Tuning an antibody against a Chitinophagia carboxypeptidase regulatory-like domain-containing protein

Target sequence: MSIISKGIALLSMSAMLMFTACETVGGKGGNATLKVTPQHHGDNIDSCTIYIKYNVQDKPSTYDEQVKCVMENGKPVATFTNLNKGNYYVYGKGWDPGIEQEVEGGIPYTITEETTKEITVPVTETGH

Starting antibody Fv: VH: QVQLQQSDAELVKPGASVKISCKASGYNFTKFKYHWAKQKPEQGLEWIGYIYLGKGTIKYNEKFKGKATLTADKSSSTAYMQLNSLTSEDSAVYFCKRDDLAHWGQGTTLTVSS VL: DIQMTQSPASLSVSVGETVTITCRASENIYNMLAWYQQKQGKSPQLLVYAASRLADGVPSRFSGSGSGTQYSLKINSLQSEDFGSYYCQHLFKLPLTFGGGTRLEIK

Modelled complex:
């Protein structure tokens, strides 16, 4: 009787923890994949690094992870894997040879499904 | 200094074609992306498309596919826009500009009249 | 395609007044918006890029603001040389559409 009672309590605590682990807390540990392509004026920026910050929707001063874009099927892509559902800020910084300038920009993004999503991050030049 | 000089105003008949030029000076023409826009007197600006010499790509607003053809001649540092099968709806001022948004040609007035 | 709704279409004001011109995008354009001034018979001139960044040589009485789908150009202490037409353009994705324009007339 006591062994079965301990087993039931442990299972209930594990189920509660599994339920709370499905809450919208951004970061690693989930099954979402985010593929990010930077663009300037509707054109891909091949030389770019993408940064993400967990659990924010405004531009942060620091980032949690960065990935350099690599060419996939003719477009630059940074891939972030094992993400939870939740809120993120997605930022790109790179070089646009078509205007010979550094470009940067970012958007908030919310992951609502544990699937692979492709998004664009718009970037813009830093001077005129 | 960066400069874009467009060809002179054109007066043409319906059904004809015209080729508007945009000559660049003061910089390395071959790296840049060049946009074209249309402006009718009573209407605002419409984006036509761009030609990106550095990547060798051309993109059009769907509205202008078949109407406009964008080309460039690197040896003369000149971008071109050809407009086909002209009608009175094509009468407008046409601008070229660099992708940095700050450098525009002076505009080319096209009048299509019978 | 993203539609840009610009207002007002025209405005008649006196020197020294403050004016605000607005553009509404049909979807989020993430501050990828430029403002231009165009004098009659001339090409457009860049005033603002990235919604709020002032282009070089533009007087500080001009400012841009906004986010999401709502953007504004403000002209403080209007000068006689500010008359003409103003256009917004989104630069988020193709096609890169313009607003319908605002004609600013000085009384």
């Amino acid at each position: 009787m006591s062994i079965i009672s301990k087993g039931i309590a442990l299972l209930s605590m594990s189920a509660m923890l599994m339920f709370t682990a499905c809450e919208t807390v951004g970061g690693k540990g989930g099954n979402a994949t985010l593929k990010v392509t930077p663009q300037h004026h509707g054109d891909n920026i091949d030389s770019c690094t993408i940064y993400i910050k967990y659990n924010v929707q405004d531009k942060p001063s620091t980032y949690d992870e960065q990935v350099k874009c690599v060419m996939e099927n003719g477009k630059p892509v940074a891939t972030f894997t094992n993400l939870n559902k939740g809120n993120y800020y997605v930022y790109g910084k790179g070089w646009d040879p078509g205007i010979e300038q550094e470009v940067e920009g970012g958007i908030p993004y919310t992951i609502t499904e544990e699937t692979t999503k492709e998004i664009t991050v718009p970037v813009t030049e830093t001077g005129h | 200094q960066v400069q874009l000089q467009q060809s002179d105003a054109e007066l043409v008949k319906p059904g004809a074609s015209v080729k508007i030029s945009c000559k660049a000076s003061g910089y390395n023409f071959t790296k840049f992306k060049y946009h074209w826009a249309k402006q009718k007197p009573e209407q605002g600006l419409e984006w036509i498309g761009y030609i990106y010499l550095g990547k060798g790509t051309i993109k059009y607003n769907e509205k202008f596919k078949g109407k406009a053809t964008l080309t460039a001649d690197k040896s003369s540092s000149t971008a071109y826009m050809q407009l086909n099968s002209l009608t009175s709806e094509d009468s407008a001022v046409y601008f070229c500009k660099r992708d940095d948004l700050a450098h525009w040609g002076q505009g080319t007035t096209l009048t299509v009249s019978s | 395609d993203i539609q840009m709704t610009q207002s007002p279409a025209s405005l008649s004001v006196s020197v020294g007044e403050t004016v605000t011109i607005t553009c509404r995008a049909s979807e989020n354009i993430y501050n990828m918006l430029a403002w231009y001034q165009q004098k009659q018979g001339k090409s457009p001139q860049l005033l603002v890029y990235a919604a709020s960044r002032l282009a070089d040589g533009v007087p500080s009485r001009f400012s841009g603001s906004g986010s999401g789908t709502q953007y504004s150009l403000k002209i403080n202490s209007l000068q006689s040389e500010d008359f003409g037409s103003y256009y917004c353009q989104h630069l988020f994705k193709l096609p890169l559409t313009f607003g319908g324009g605002t004609r600013l007339e000085i009384k």

The site on this protein combined a loop bearing His41 and Asp43, a stretch from Asp96 to Gln101, a strand from Gly105 to Pro108, and the tail from Pro122 to His128. Antibody residues are marked VH or VL, unmarked residues belong to the target, and numbering is sequential along each chain. All structures and binding effects here were predicted by computer, and none was measured in a laboratory. Each candidate was made from and compared with the reference, the best design up to that point.

The first candidate had isoleucine in place of VL Leu96 and came out about level with the starting design in the prediction. Both isomers rested against His41. Nearby, VL Leu94 gained contact with that histidine while VH Asp99 and VH Leu101 lost some, so the shifts may have cancelled. Leucine stayed.

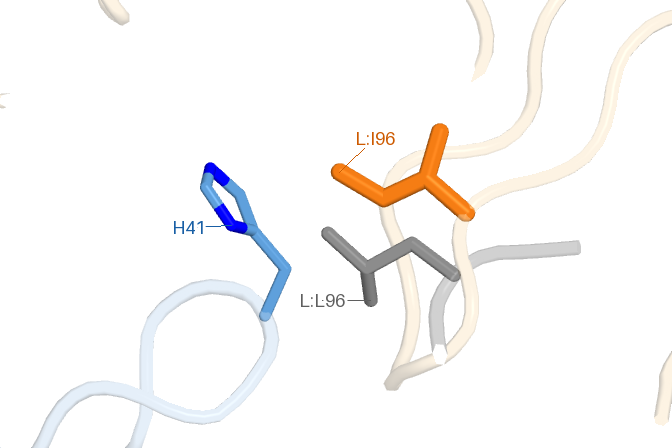
Isoleucine (orange) in place of VL Leu96 (gray), beside target His41 (blue). Dashes in these pictures mark polar contacts in a single prediction; a bond that most other predictions lack is treated as absent in the text.

With tyrosine in place of VH Lys55, the candidate fell far behind in the prediction. The lysine had formed salt bridges with Asp43 and Asp46 and a hydrogen bond to the Asn44 backbone. The mutant could not be placed reliably on the target, plausibly because this acidic loop favors a positive partner over a neutral ring.

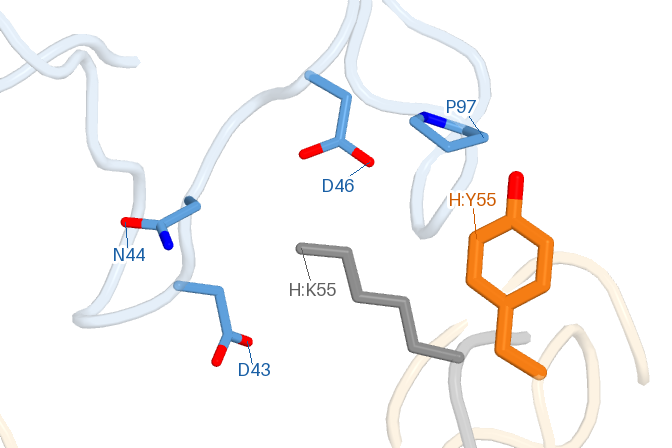
Tyrosine in place of VH Lys55, with Asp43, Asn44, Asp46 and Pro97.

Glycine in place of VH Lys33, asparagine in place of VH Asp100 and leucine in place of VL Tyr30 together underperformed badly in silico. VH Lys33 had paired with Asp43, VL Tyr30 had lain against Ile107 and Pro122, and VH Asp100 had only grazed Ile99 and Glu125. No dependable complex emerged. Removing the salt bridge was a possible cause, but no mutation was tested alone.

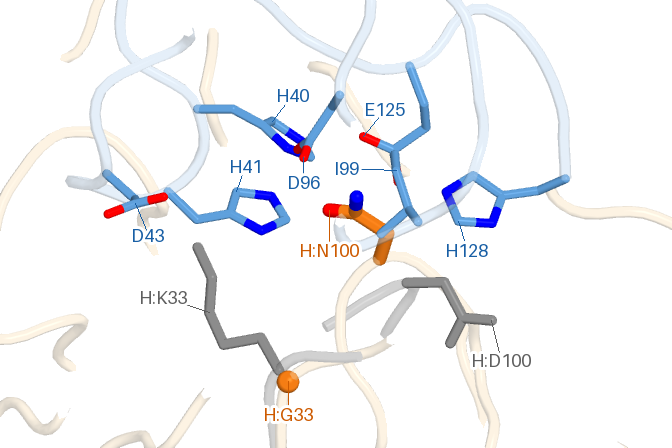
Glycine in place of VH Lys33 and asparagine in place of VH Asp100, overlaid on the reference pose near Asp43, Ile99 and Glu125.

Glutamate in place of VH Ala102 came out ahead in the prediction. Alanine had made no lasting contact, whereas the longer carboxylate side chain reached His128, lying against it and forming a hydrogen bond. VL Tyr49 also gained bonds to the backbones of Thr126 and His128, suggesting a better-secured tail. This candidate replaced the starting design as the reference.

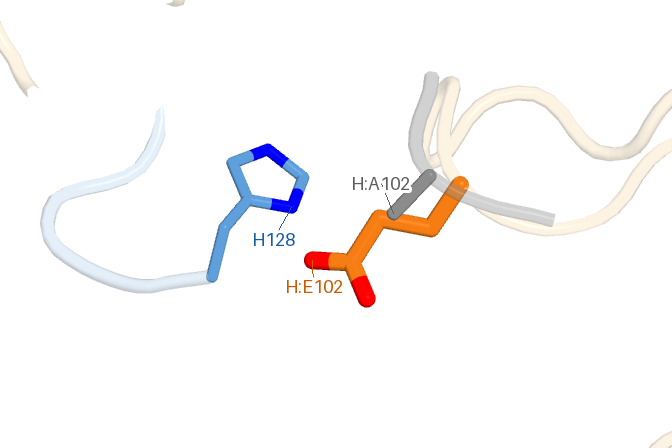
Glutamate in place of VH Ala102, beside His128.

The next candidate carried tyrosine in place of VH Lys31, tyrosine in place of VL Ala55 and asparagine in place of VL Leu94, and it trailed far behind in silico. The original residues had, respectively, formed a salt bridge with Glu100, brushed His128 and rested on Gly42. With no trustworthy bound arrangement, the effects of lost charge, added bulk and added polarity could not be separated.

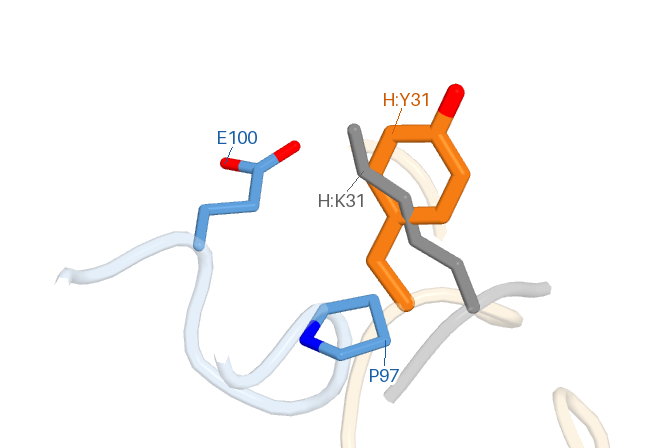
Tyrosine in place of VH Lys31, overlaid on the reference pose near Pro97 and Glu100.

Threonine in place of VH His35 underperformed the reference in silico. Neither residue touched the target steadily, so the effect was probably indirect. In this background, VH Asp99 lost its backbone hydrogen bond to His41 and its contact with Ile99.

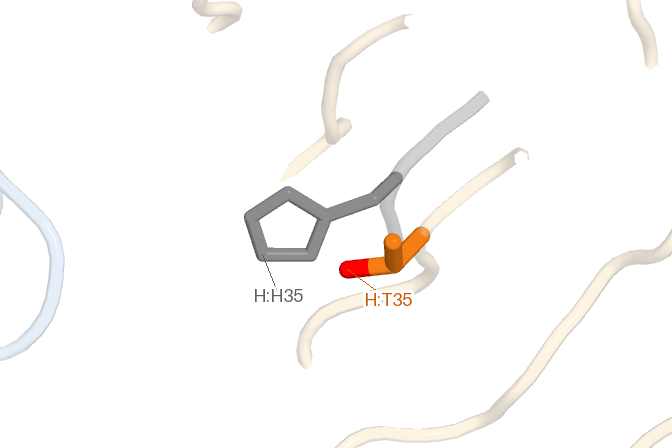
Threonine in place of VH His35, with no target residue close enough to show.

Tyrosine in place of VL Met32 roughly tied in the prediction and was not adopted. Methionine had lain along Pro122, Val123 and Thr124. Tyrosine gave up Val123 but added hydrogen bonds to the Gly106 and Pro122 backbones. Losses elsewhere, including the bond from VH Tyr50 to Asp43, may have offset that gain.

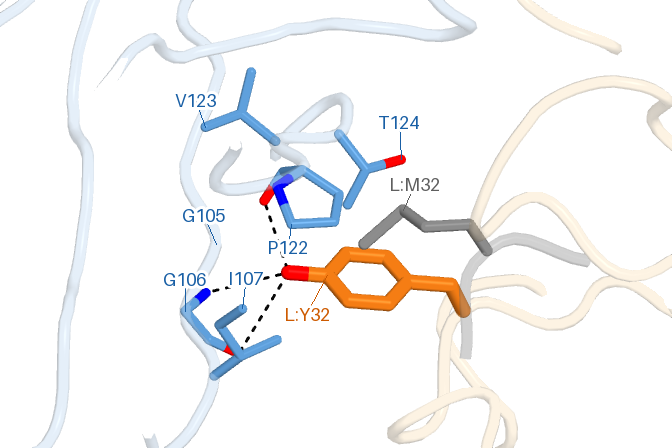
Tyrosine in place of VL Met32, with Gly106, Pro122, Val123 and Thr124.

A candidate with tryptophan in place of VH Phe32 came out behind in the prediction. The larger ring covered the same Gly98, Ile99 and Glu100, while VL Tyr49 lost its bond to the His128 backbone. The extra bulk apparently brought nothing useful.

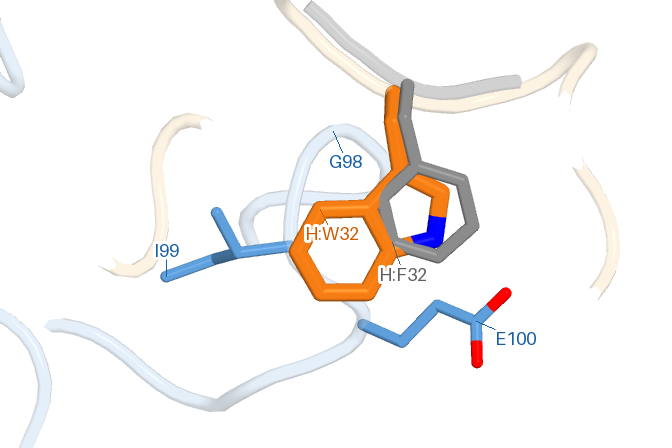
Tryptophan in place of VH Phe32, with Gly98, Ile99 and Glu100.

Valine in place of VL Leu91 underperformed in silico. It still touched His41, but the bonds from VL Tyr49 to the His128 backbone and from VL Arg53 to the Glu125 backbone disappeared. The branched, shorter hydrophobic residue may have altered how VL met the tail.

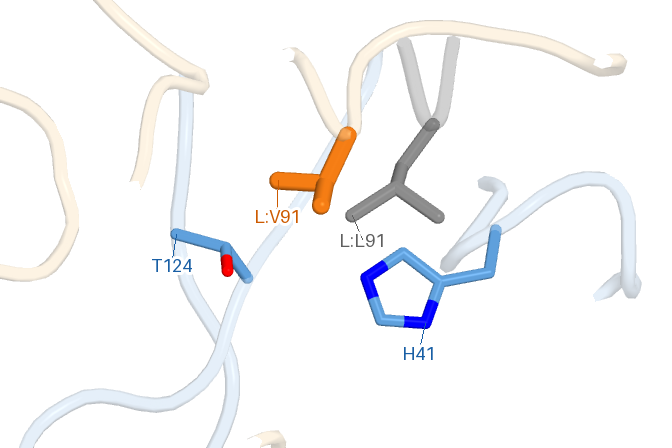
Valine in place of VL Leu91, with His41 and Thr124.

Methionine in place of VL Arg53 left the candidate far behind in the prediction. Arginine had hydrogen-bonded to the Glu125 backbone, whereas methionine found no steady partner. Contacts also shifted across both chains, with bonds to Asp43, His41 and Gly127 lost and others gained, so the local change did not clearly explain so large a drop.

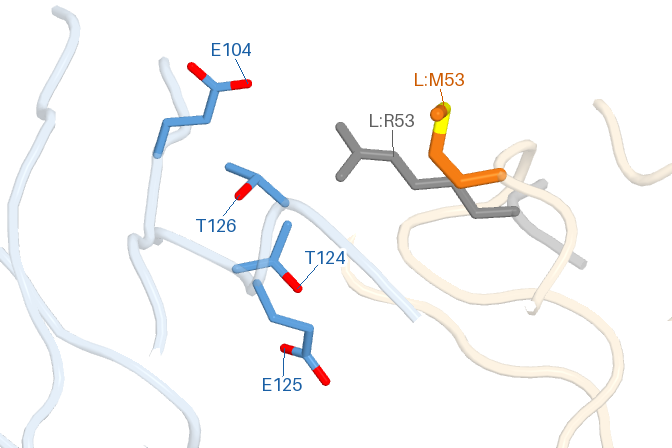
Methionine in place of VL Arg53, with Glu104, Thr124, Glu125 and Thr126.

Tyrosine in place of VL Asp56 made no clear difference in silico, and aspartate was retained. Packing against His128 was lost, but the hydrogen bond to it survived. That bond joined two backbones, which probably made the side chain less important.

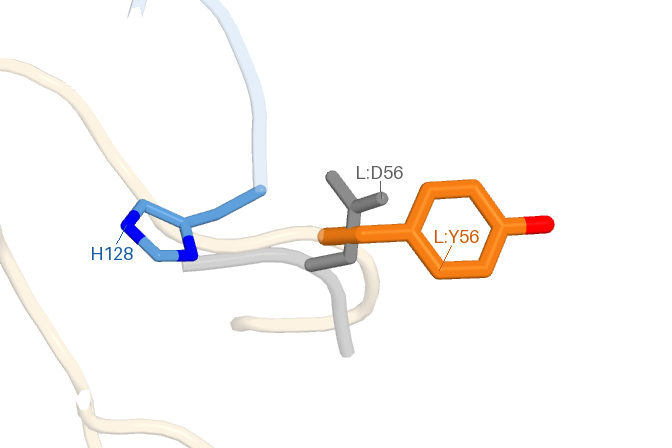
Tyrosine in place of VL Asp56, beside His128.

Tyrosine in place of VL Met32, serine in place of VL Arg53 and aspartate in place of VL Leu91 together outperformed the reference in silico, and all three were carried forward. The tyrosine again bonded to the Gly106 and Pro122 backbones. The aspartate kept leucine's contact with His41 and added hydrogen bonds to His41 and Thr124, which a hydrocarbon side chain cannot make. The serine made no steady contact, so arginine's bond to Glu125 was dispensable here. Since tyrosine alone had only tied, the aspartate was a tempting explanation, but the credit belonged to the combination.

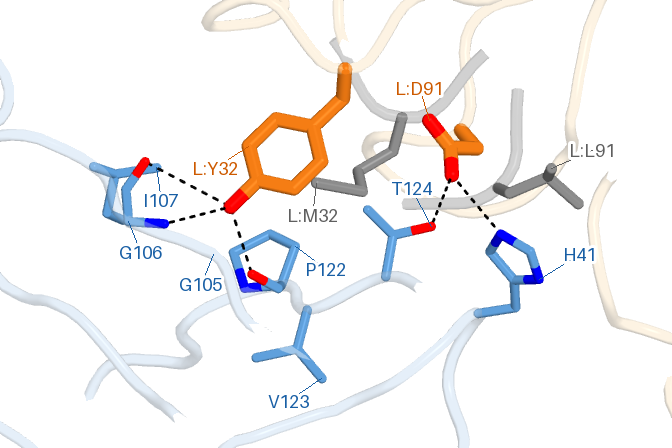
Tyrosine in place of VL Met32 and aspartate in place of VL Leu91, with His41, Gly106, Pro122 and Thr124.

Histidine in place of VH Phe32 finished about even with the new reference in the prediction. The smaller, polar ring kept Ile99 but let go of Gly98 and Glu100. Neighboring VH Lys33 picked up Gly98, perhaps compensating. Phenylalanine remained.

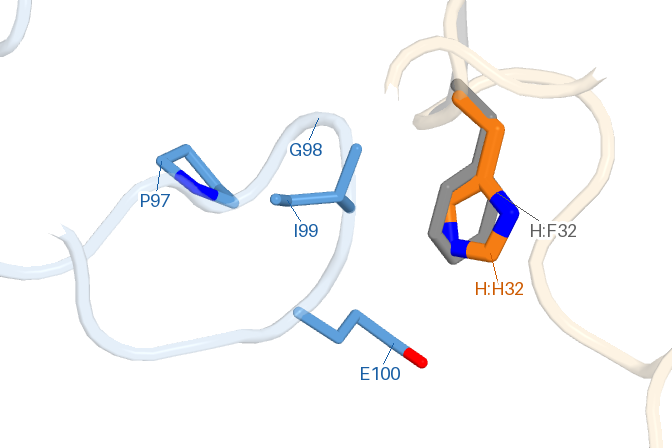
Histidine in place of VH Phe32, with Pro97, Gly98, Ile99 and Glu100.

Threonine in place of VH His35, tried on the current reference, came out ahead in the prediction and was kept. Histidine had only skimmed His41, and threonine made no steady contact. Around it, VH Lys33 gained a backbone bond with Gly98 and VH Leu101 reached His128, while VH Asp99 lost a bond to His40 but escaped the like charge of Asp96. The same mutation had underperformed earlier, so its effect seemed to depend on the three intervening VL mutations.

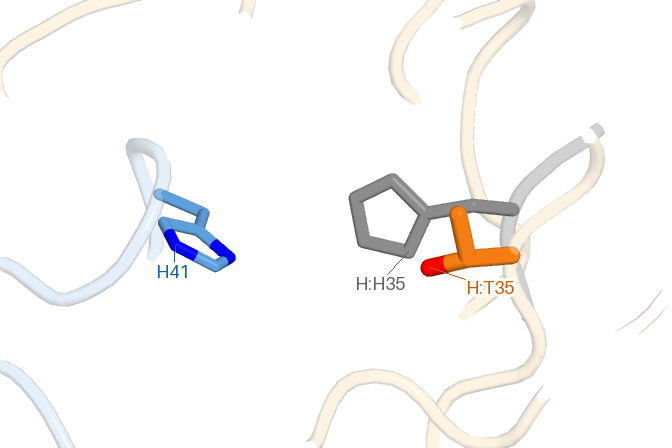
Threonine in place of VH His35, near His41.

Phenylalanine in place of VH Tyr52, glutamine in place of VH Leu101 and glutamine in place of VL Phe92 jointly underperformed in silico. The new phenylalanine preserved contact with Asp43 and Gly98. However, VH Gln101 lost leucine's hold on Glu125 and His128, and VL Gln92 merely brushed Pro122 where the ring had covered Ile107 and Pro122. Lost packing was the likeliest cause, although no mutation was isolated.

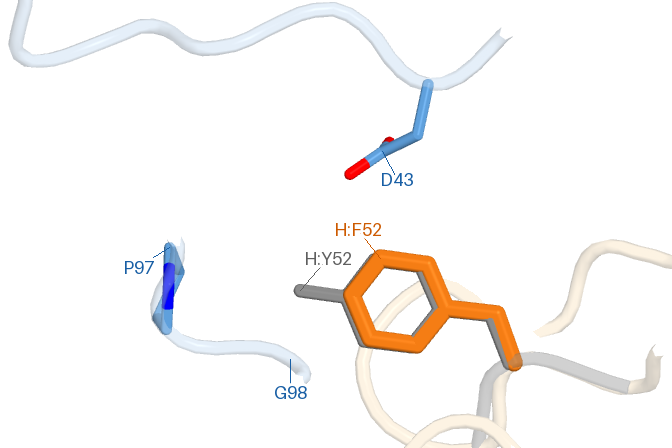
Phenylalanine in place of VH Tyr52, with Asp43, Pro97 and Gly98.

The best design overall carried VH Thr35, VH Glu102, VL Tyr32, VL Ser53 and VL Asp91. It came out far ahead of the start in the prediction, with a confidently modelled interface.

Final sequence: VH: QVQLQQSDAELVKPGASVKISCKASGYNFTKFKYTWAKQKPEQGLEWIGYIYLGKGTIKYNEKFKGKATLTADKSSSTAYMQLNSLTSEDSAVYFCKRDDLEHWGQGTTLTVSS VL: DIQMTQSPASLSVSVGETVTITCRASENIYNYLAWYQQKQGKSPQLLVYAASSLADGVPSRFSGSGSGTQYSLKINSLQSEDFGSYYCQHDFKLPLTFGGGTRLEIK

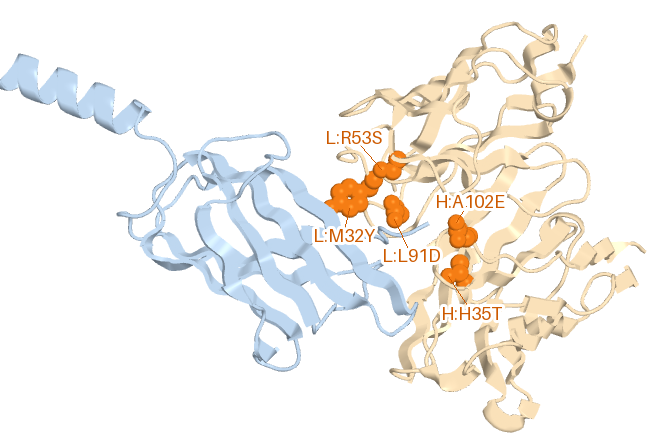
The final complex, with the target pale blue, the antibody pale orange and the mutated side chains as orange spheres.

Taken together, the predictions favored lysines at VH 33 and VH 55 facing Asp43, and a glutamate at VH 102 reaching His128. They favored aromatic or hydrophobic cover from VH Phe32 over Gly98 to Glu100, VL Tyr30 and VL Phe92 around Ile107, and VH Leu101 along the tail, though several of these residues were probed only in groups. Hydrogen bonds from VL Tyr32 to the target backbone and from VL Asp91 to His41 and Thr124 were favored as a set with VL Ser53, and threonine at VH 35 helped only in that setting. The predictions argued against removing the lysines near Asp43, enlarging VH 32 to tryptophan, trading the hydrophobic residues at VH 101 and VL 92 together for glutamine, or introducing valine at VL 91 or methionine at VL 53 alone.